Student: How can an antibody grip a mostly helical surface where acidic and basic side chains sit among greasy ones? The target is a DUF7669 domain-containing protein from Clostridium: MSKEYNCRIEVREAAIAVITEKGENSFTPTEIIDYLRNKGTIYSESTIRTHIISRCCKNAPANHGSRYEDFERTDTGSYKVLGI

The starting Fv, numbered sequentially along each chain, is: VH: EVHLVESGGALVKPGGSLKLSCAASGFDFSKKVMSWVRQTPDKRLEWVATIFYKGSSSYYPDSVKGQFTISRDNAKNTLYLQMSSLKSEDTAMYYCSIREDLAMAYWGQGTSVTVSS VL: DVLMTQTPLSLPVSLGDQASISCKSSQSFLYLLGLTLLEWYLQKPGQSPKLLVYKVSNRFSGVPDRFSGSGSGTDFTLKISRVEAEDLGTYYCFQANFGTKAFGGGTKLEIK

Tutor: It has to partner the charges and polar groups it buries while covering the nonpolar patches. All structures and binding outcomes here come from computation, not measurement.

Student: Is binding enhanced by valine in place of VL Tyr31?

Tutor: No, predicted binding is essentially unaltered. Tyrosine only grazes target Ile84, and valine grazes Gly83 and Ile84, so little seems at stake. The start remains the running best.

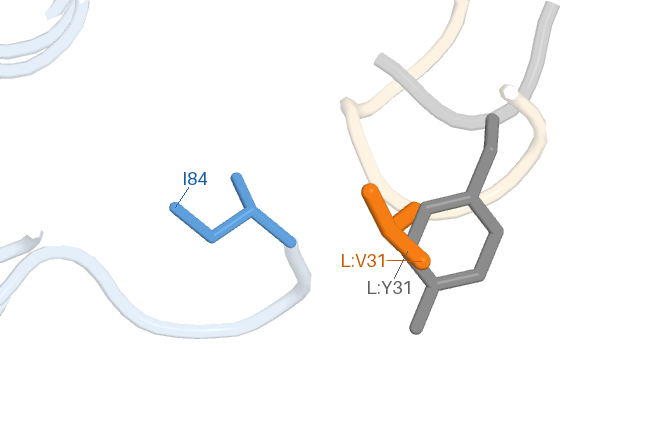
Valine in place of VL Tyr31 near target Ile84, with the old side chain gray, the new one orange and target residues blue. Dashes in these pictures mark polar contacts in a single prediction; the text goes by what most predictions agree on, which may be fewer bonds.

Student: Does tyrosine in place of VH Leu102, together with arginine in place of VL Lys101, improve recognition?

Tutor: No, predicted recognition worsens. The leucine rests on target Ala17 and Glu21, and the lysine hydrogen-bonds to the backbone of Thr20 and Glu21. The variant has no reliable pose, and neither mutation can be blamed alone. Both are dropped.

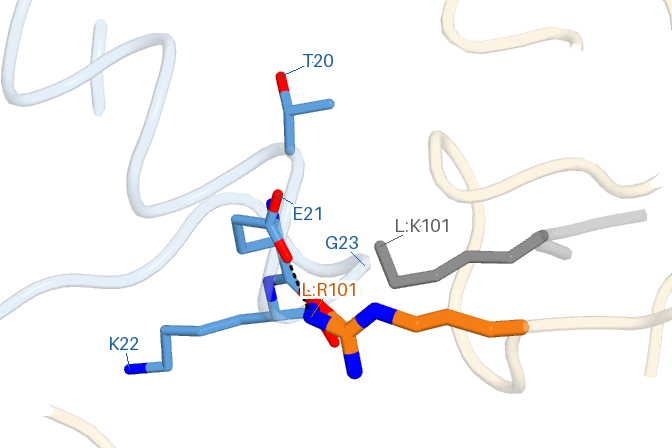
Arginine in place of VL Lys101, with target Thr20, Glu21, Lys22 and Gly23.

Student: What happens to binding with aspartate in place of VH Leu102?

Tutor: It is predicted to go down, so leucine stays. No dependable pose emerges, but a carboxylate beside target Ala17 and Glu21 would plausibly sacrifice packing and repel the glutamate.

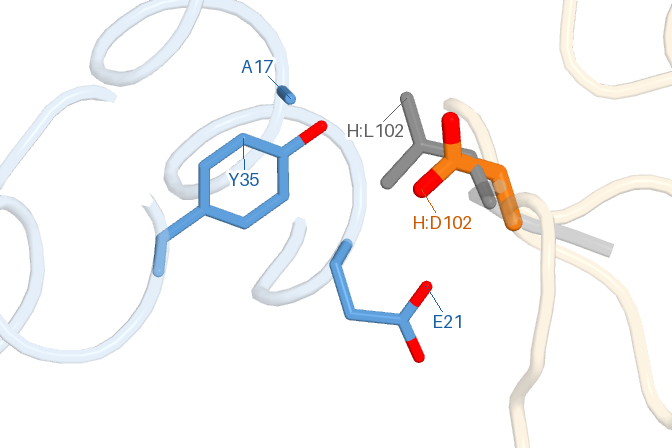
Aspartate in place of VH Leu102, with target Ala17, Glu21 and Tyr35.

Student: Evaluate glutamine in place of VH Lys31.

Tutor: Predicted affinity decreases, and the pose is uncertain. Lysine bonds to target Asn38 through backbone, which glutamine also has, so that contact doesn't explain the loss. Lysine stays.

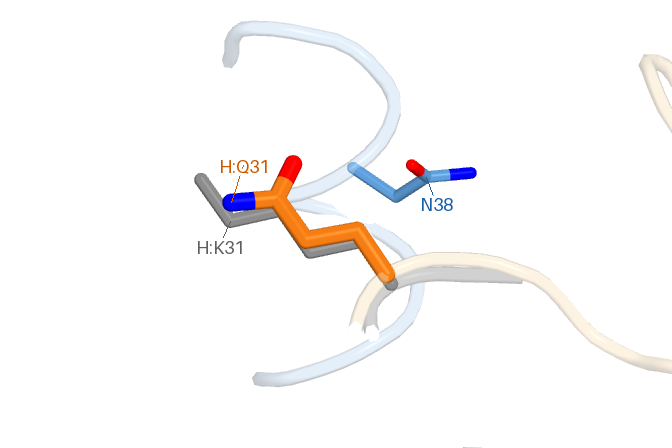
Glutamine in place of VH Lys31, laid onto the earlier pose beside target Asn38.

Student: Is binding enhanced by aspartate in place of VL Leu33?

Tutor: Yes, in the model. Leucine lies against target Ile84, whereas aspartate forms a salt bridge with Arg12 and touches Ile16, which VL Leu35 releases. The charge pairing probably outweighs the lost greasy contact. This becomes the running best.

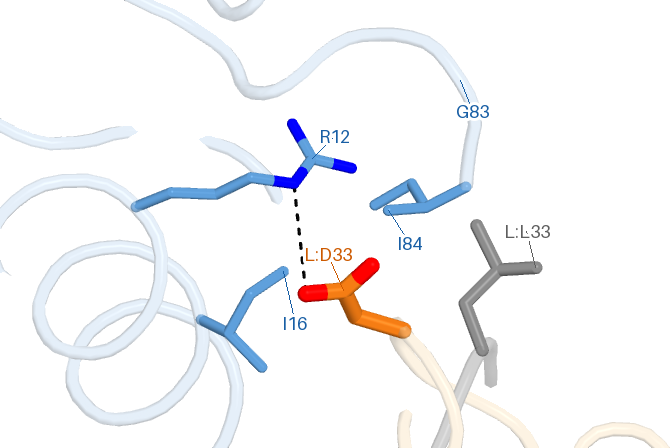
Aspartate in place of VL Leu33, with target Arg12, Ile16, Gly83 and Ile84.

Student: Does arginine in place of VH Tyr53 improve recognition?

Tutor: No, predicted recognition worsens sharply, with no trustworthy pose. The tyrosine lies across target Asp34, Tyr35 and Asn38, and a flexible, charged chain presumably cannot replace its flat ring. Tyrosine stays.

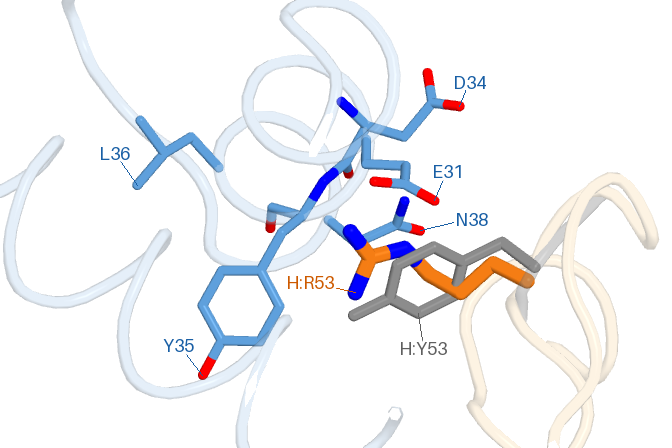
Arginine in place of VH Tyr53, laid onto the earlier pose near target Glu31, Asp34, Tyr35 and Asn38.

Student: What happens with methionine in place of VH Phe52?

Tutor: Predicted binding goes up. Phenylalanine touches target Val18 and Glu21; methionine touches Glu21 and Tyr35. VH Val33 and Thr50 also close onto Glu21, though some other contacts lapse. A pliable side chain may let its neighbours settle better. Methionine joins the running best.

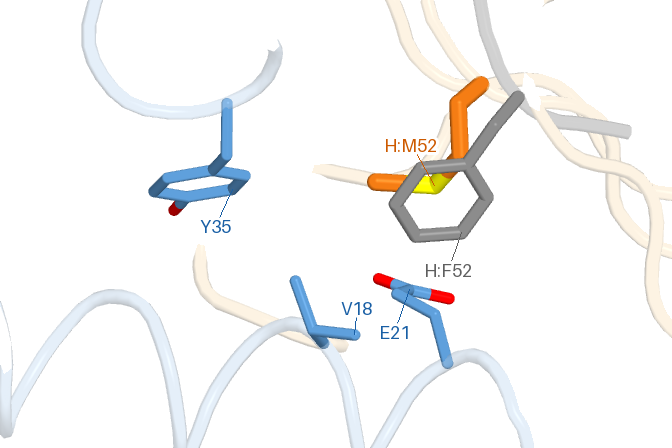
Methionine in place of VH Phe52, with target Val18, Glu21 and Tyr35.

Student: Evaluate lysine in place of VL Ala96.

Tutor: Predicted affinity decreases greatly. Alanine just brushes target Thr20, while lysine presses against it without a charged partner. VH Val33 loses target Glu21, VH Met52 loses Tyr35, and VH Tyr59 loses its hydrogen bond to Glu31. In this setting the longer chain seems to unsettle VH, so alanine stays.

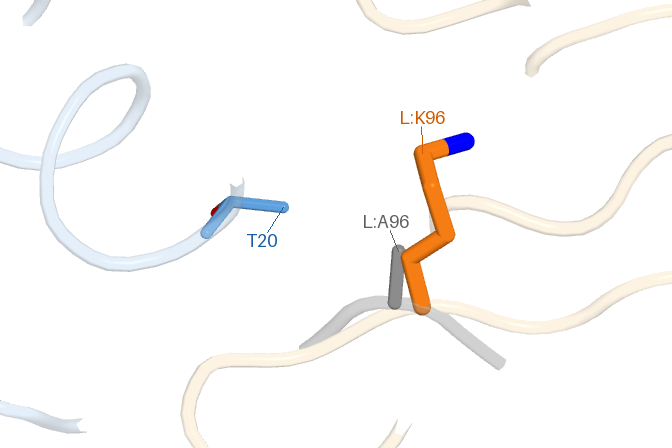
Lysine in place of VL Ala96, beside target Thr20.

Student: Is binding enhanced by serine in place of VH Lys54 plus lysine in place of VH Arg99?

Tutor: Yes, predicted binding is enhanced. Lys54 has no lasting contact, whereas serine hydrogen-bonds to target Asp34. Lys99 keeps arginine's salt bridge to target Glu21, though not its packing, and VH Met52 leaves Tyr35. The new hydrogen bond may help, but the credit cannot be divided. Both carry forward.

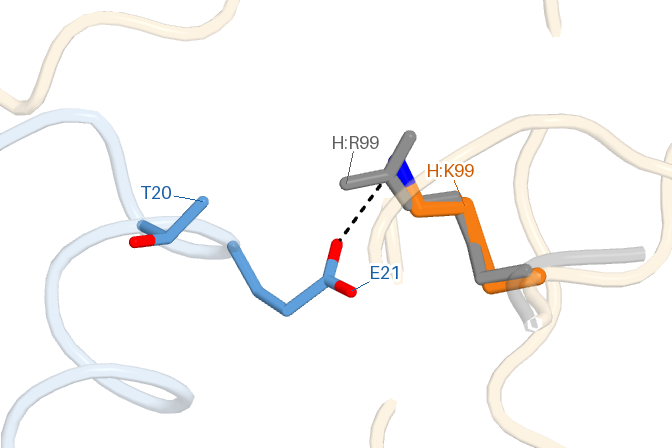
Lysine in place of VH Arg99, with target Thr20 and Glu21.

Student: On this background, does arginine in place of VH Tyr53 improve recognition?

Tutor: No, it is predicted to worsen severely, again without a credible pose. The ring's contacts with target Tyr35 and Asn38 appear hard to replace, so it stays.

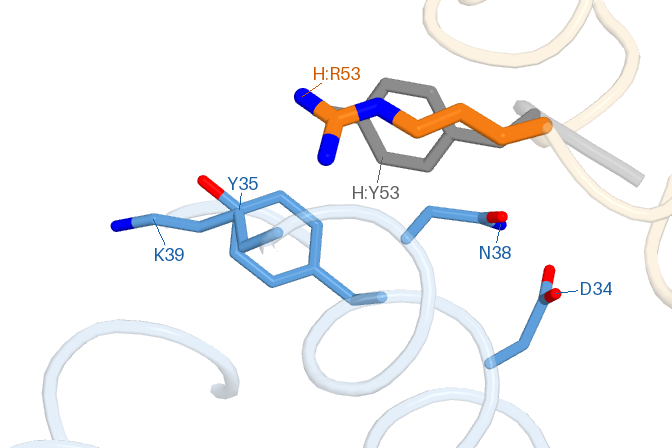
Arginine in place of VH Tyr53, with target Asp34, Tyr35, Asn38 and Lys39.

Student: What happens with tyrosine in place of VH Leu102 by itself?

Tutor: Binding is expected to go up. Leucine covers target Ala17, Thr20 and Glu21; tyrosine keeps the latter pair. VH Ser54 adds a backbone hydrogen bond to target Asp34, VL Leu32 reaches Thr20, and VL Lys101 bonds to the backbone of Lys22, while some packing elsewhere fades. The broad ring may seat the loops better here. This is the new running best.

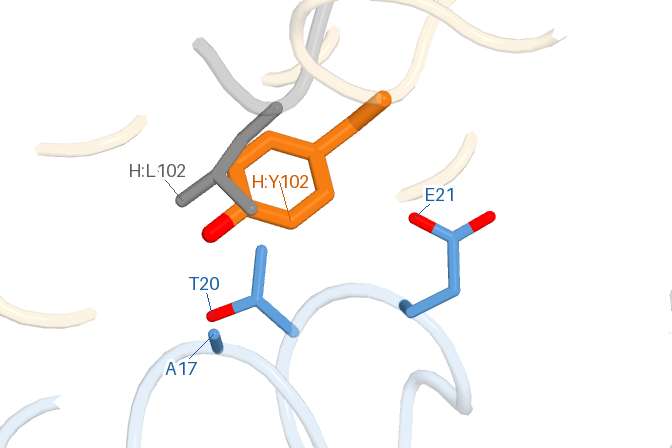
Tyrosine in place of VH Leu102, with target Ala17, Thr20 and Glu21.

Student: Evaluate proline in place of VH Ser54.

Tutor: Predicted affinity decreases steeply. Serine bonds to target Asp34 through both side chain and backbone. Proline, lacking a hydroxyl and an amide hydrogen, leans on Asn38 instead, and the pose shifts. Losing those donors is the likely cause, so serine stays.

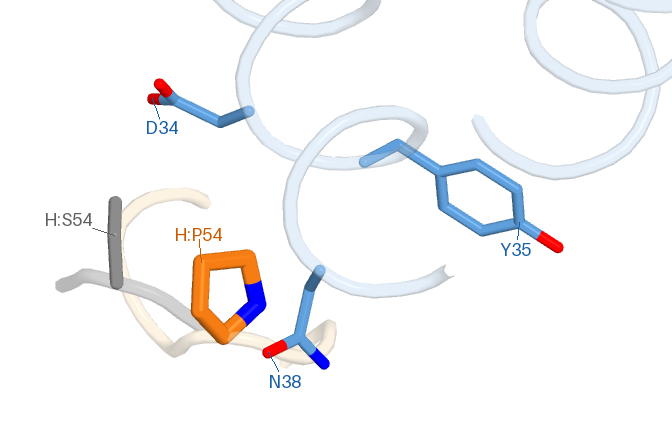
Proline in place of VH Ser54, with target Asp34, Tyr35 and Asn38.

Student: Is binding now enhanced by lysine in place of VL Ala96?

Tutor: No, it is essentially unaltered in the prediction. Alanine skims target Thr20 and Gly23. This time lysine finds a salt bridge with Glu21 and hydrogen bonds to the backbone of Thr20 and Glu21, which may just repay the cost of burying it. Alanine stays.

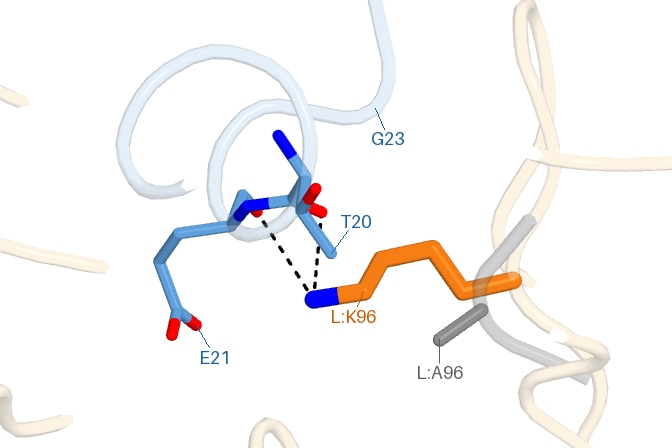
Lysine in place of VL Ala96, with target Thr20, Glu21 and Gly23.

Student: Does asparagine in place of VL Tyr31 improve recognition?

Tutor: No; modelled recognition is unaffected. Neither residue keeps hold of the target, and the running best stands.

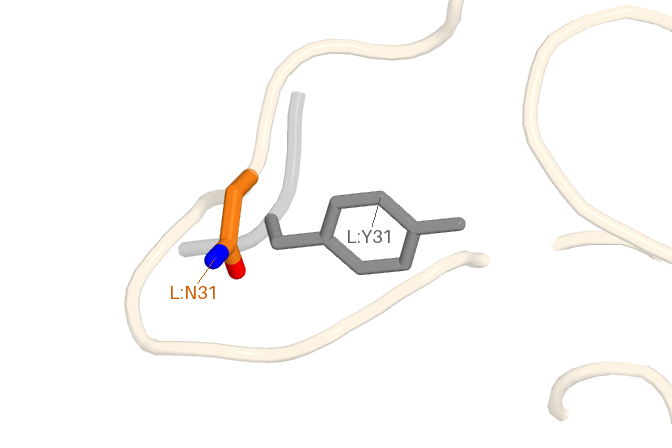
Asparagine in place of VL Tyr31, with no target residue close enough to draw.

Student: What happens with arginine in place of VH Tyr53 in the current design?

Tutor: Predicted binding goes far down, and the pose is again unresolved. Even with the acidic target Asp34 nearby, a positive charge seems no substitute for the ring on Tyr35 and Asn38. Tyrosine stays.

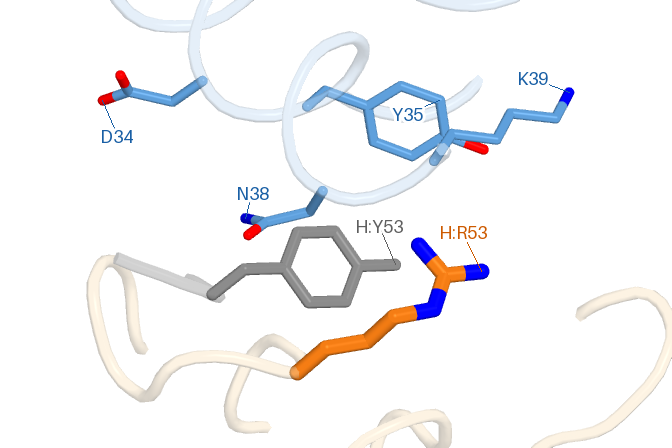
Arginine in place of VH Tyr53, shown with target Asp34, Tyr35, Asn38 and Lys39.

Student: Evaluate arginine in place of VL Lys101 by itself.

Tutor: There is no discernible effect on predicted affinity. Lysine bonds to the backbone of target Glu21 and Lys22. Arginine keeps only Glu21, while VL Phe98 gains packing on Ile19, Gly23 and Glu24, perhaps an even trade. Lysine stays. The earlier loss with VH Tyr102 therefore seems tied to that background.

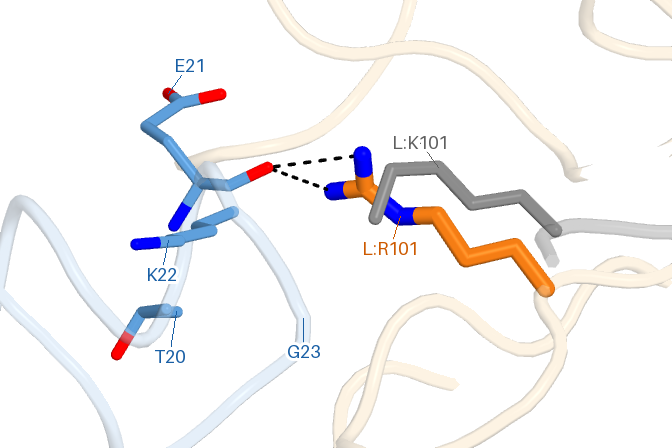
Arginine in place of VL Lys101, shown with target Thr20, Glu21, Lys22 and Gly23.

Student: Which design is best overall?

Tutor: The one with VH Met52, Ser54, Lys99 and Tyr102 and VL Asp33. It has a confident pose and is predicted to bind far better than the start: VH: EVHLVESGGALVKPGGSLKLSCAASGFDFSKKVMSWVRQTPDKRLEWVATIMYSGSSSYYPDSVKGQFTISRDNAKNTLYLQMSSLKSEDTAMYYCSIKEDYAMAYWGQGTSVTVSS VL: DVLMTQTPLSLPVSLGDQASISCKSSQSFLYLDGLTLLEWYLQKPGQSPKLLVYKVSNRFSGVPDRFSGSGSGTDFTLKISRVEAEDLGTYYCFQANFGTKAFGGGTKLEIK

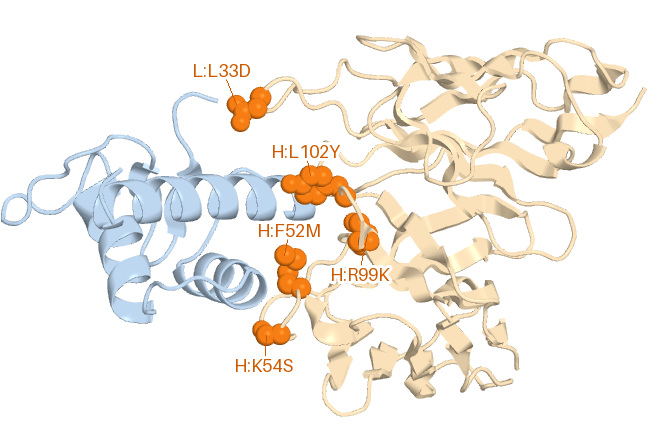
The final complex, with the target pale blue, the binder pale orange and the changed side chains as orange spheres.

Student: What does this target want from a binder?

Tutor: The predictions favor enclosing target Glu21, with a positive partner at VH 99 and packing from VH Val33, a flexible Met52 and an aromatic Tyr102. They favor a ring at VH 53 against target Tyr35 and Asn38, a small hydrogen-bond donor at VH 54 for Asp34, and lysine at VH 31 beside Asn38. In VL, Leu32 and Leu35 cover target Thr20, and lysine or arginine at 101 meets the target backbone. Aspartate is favored at VL 33, although its bridge to Arg12 does not persist in the final pose, while VL 31 tolerates change.

The predictions argue against arginine at VH 53, proline at VH 54, aspartate at VH 102 and glutamine at VH 31. Lysine at VL 96 is neutral at best, and its cost depends on the rest of the design.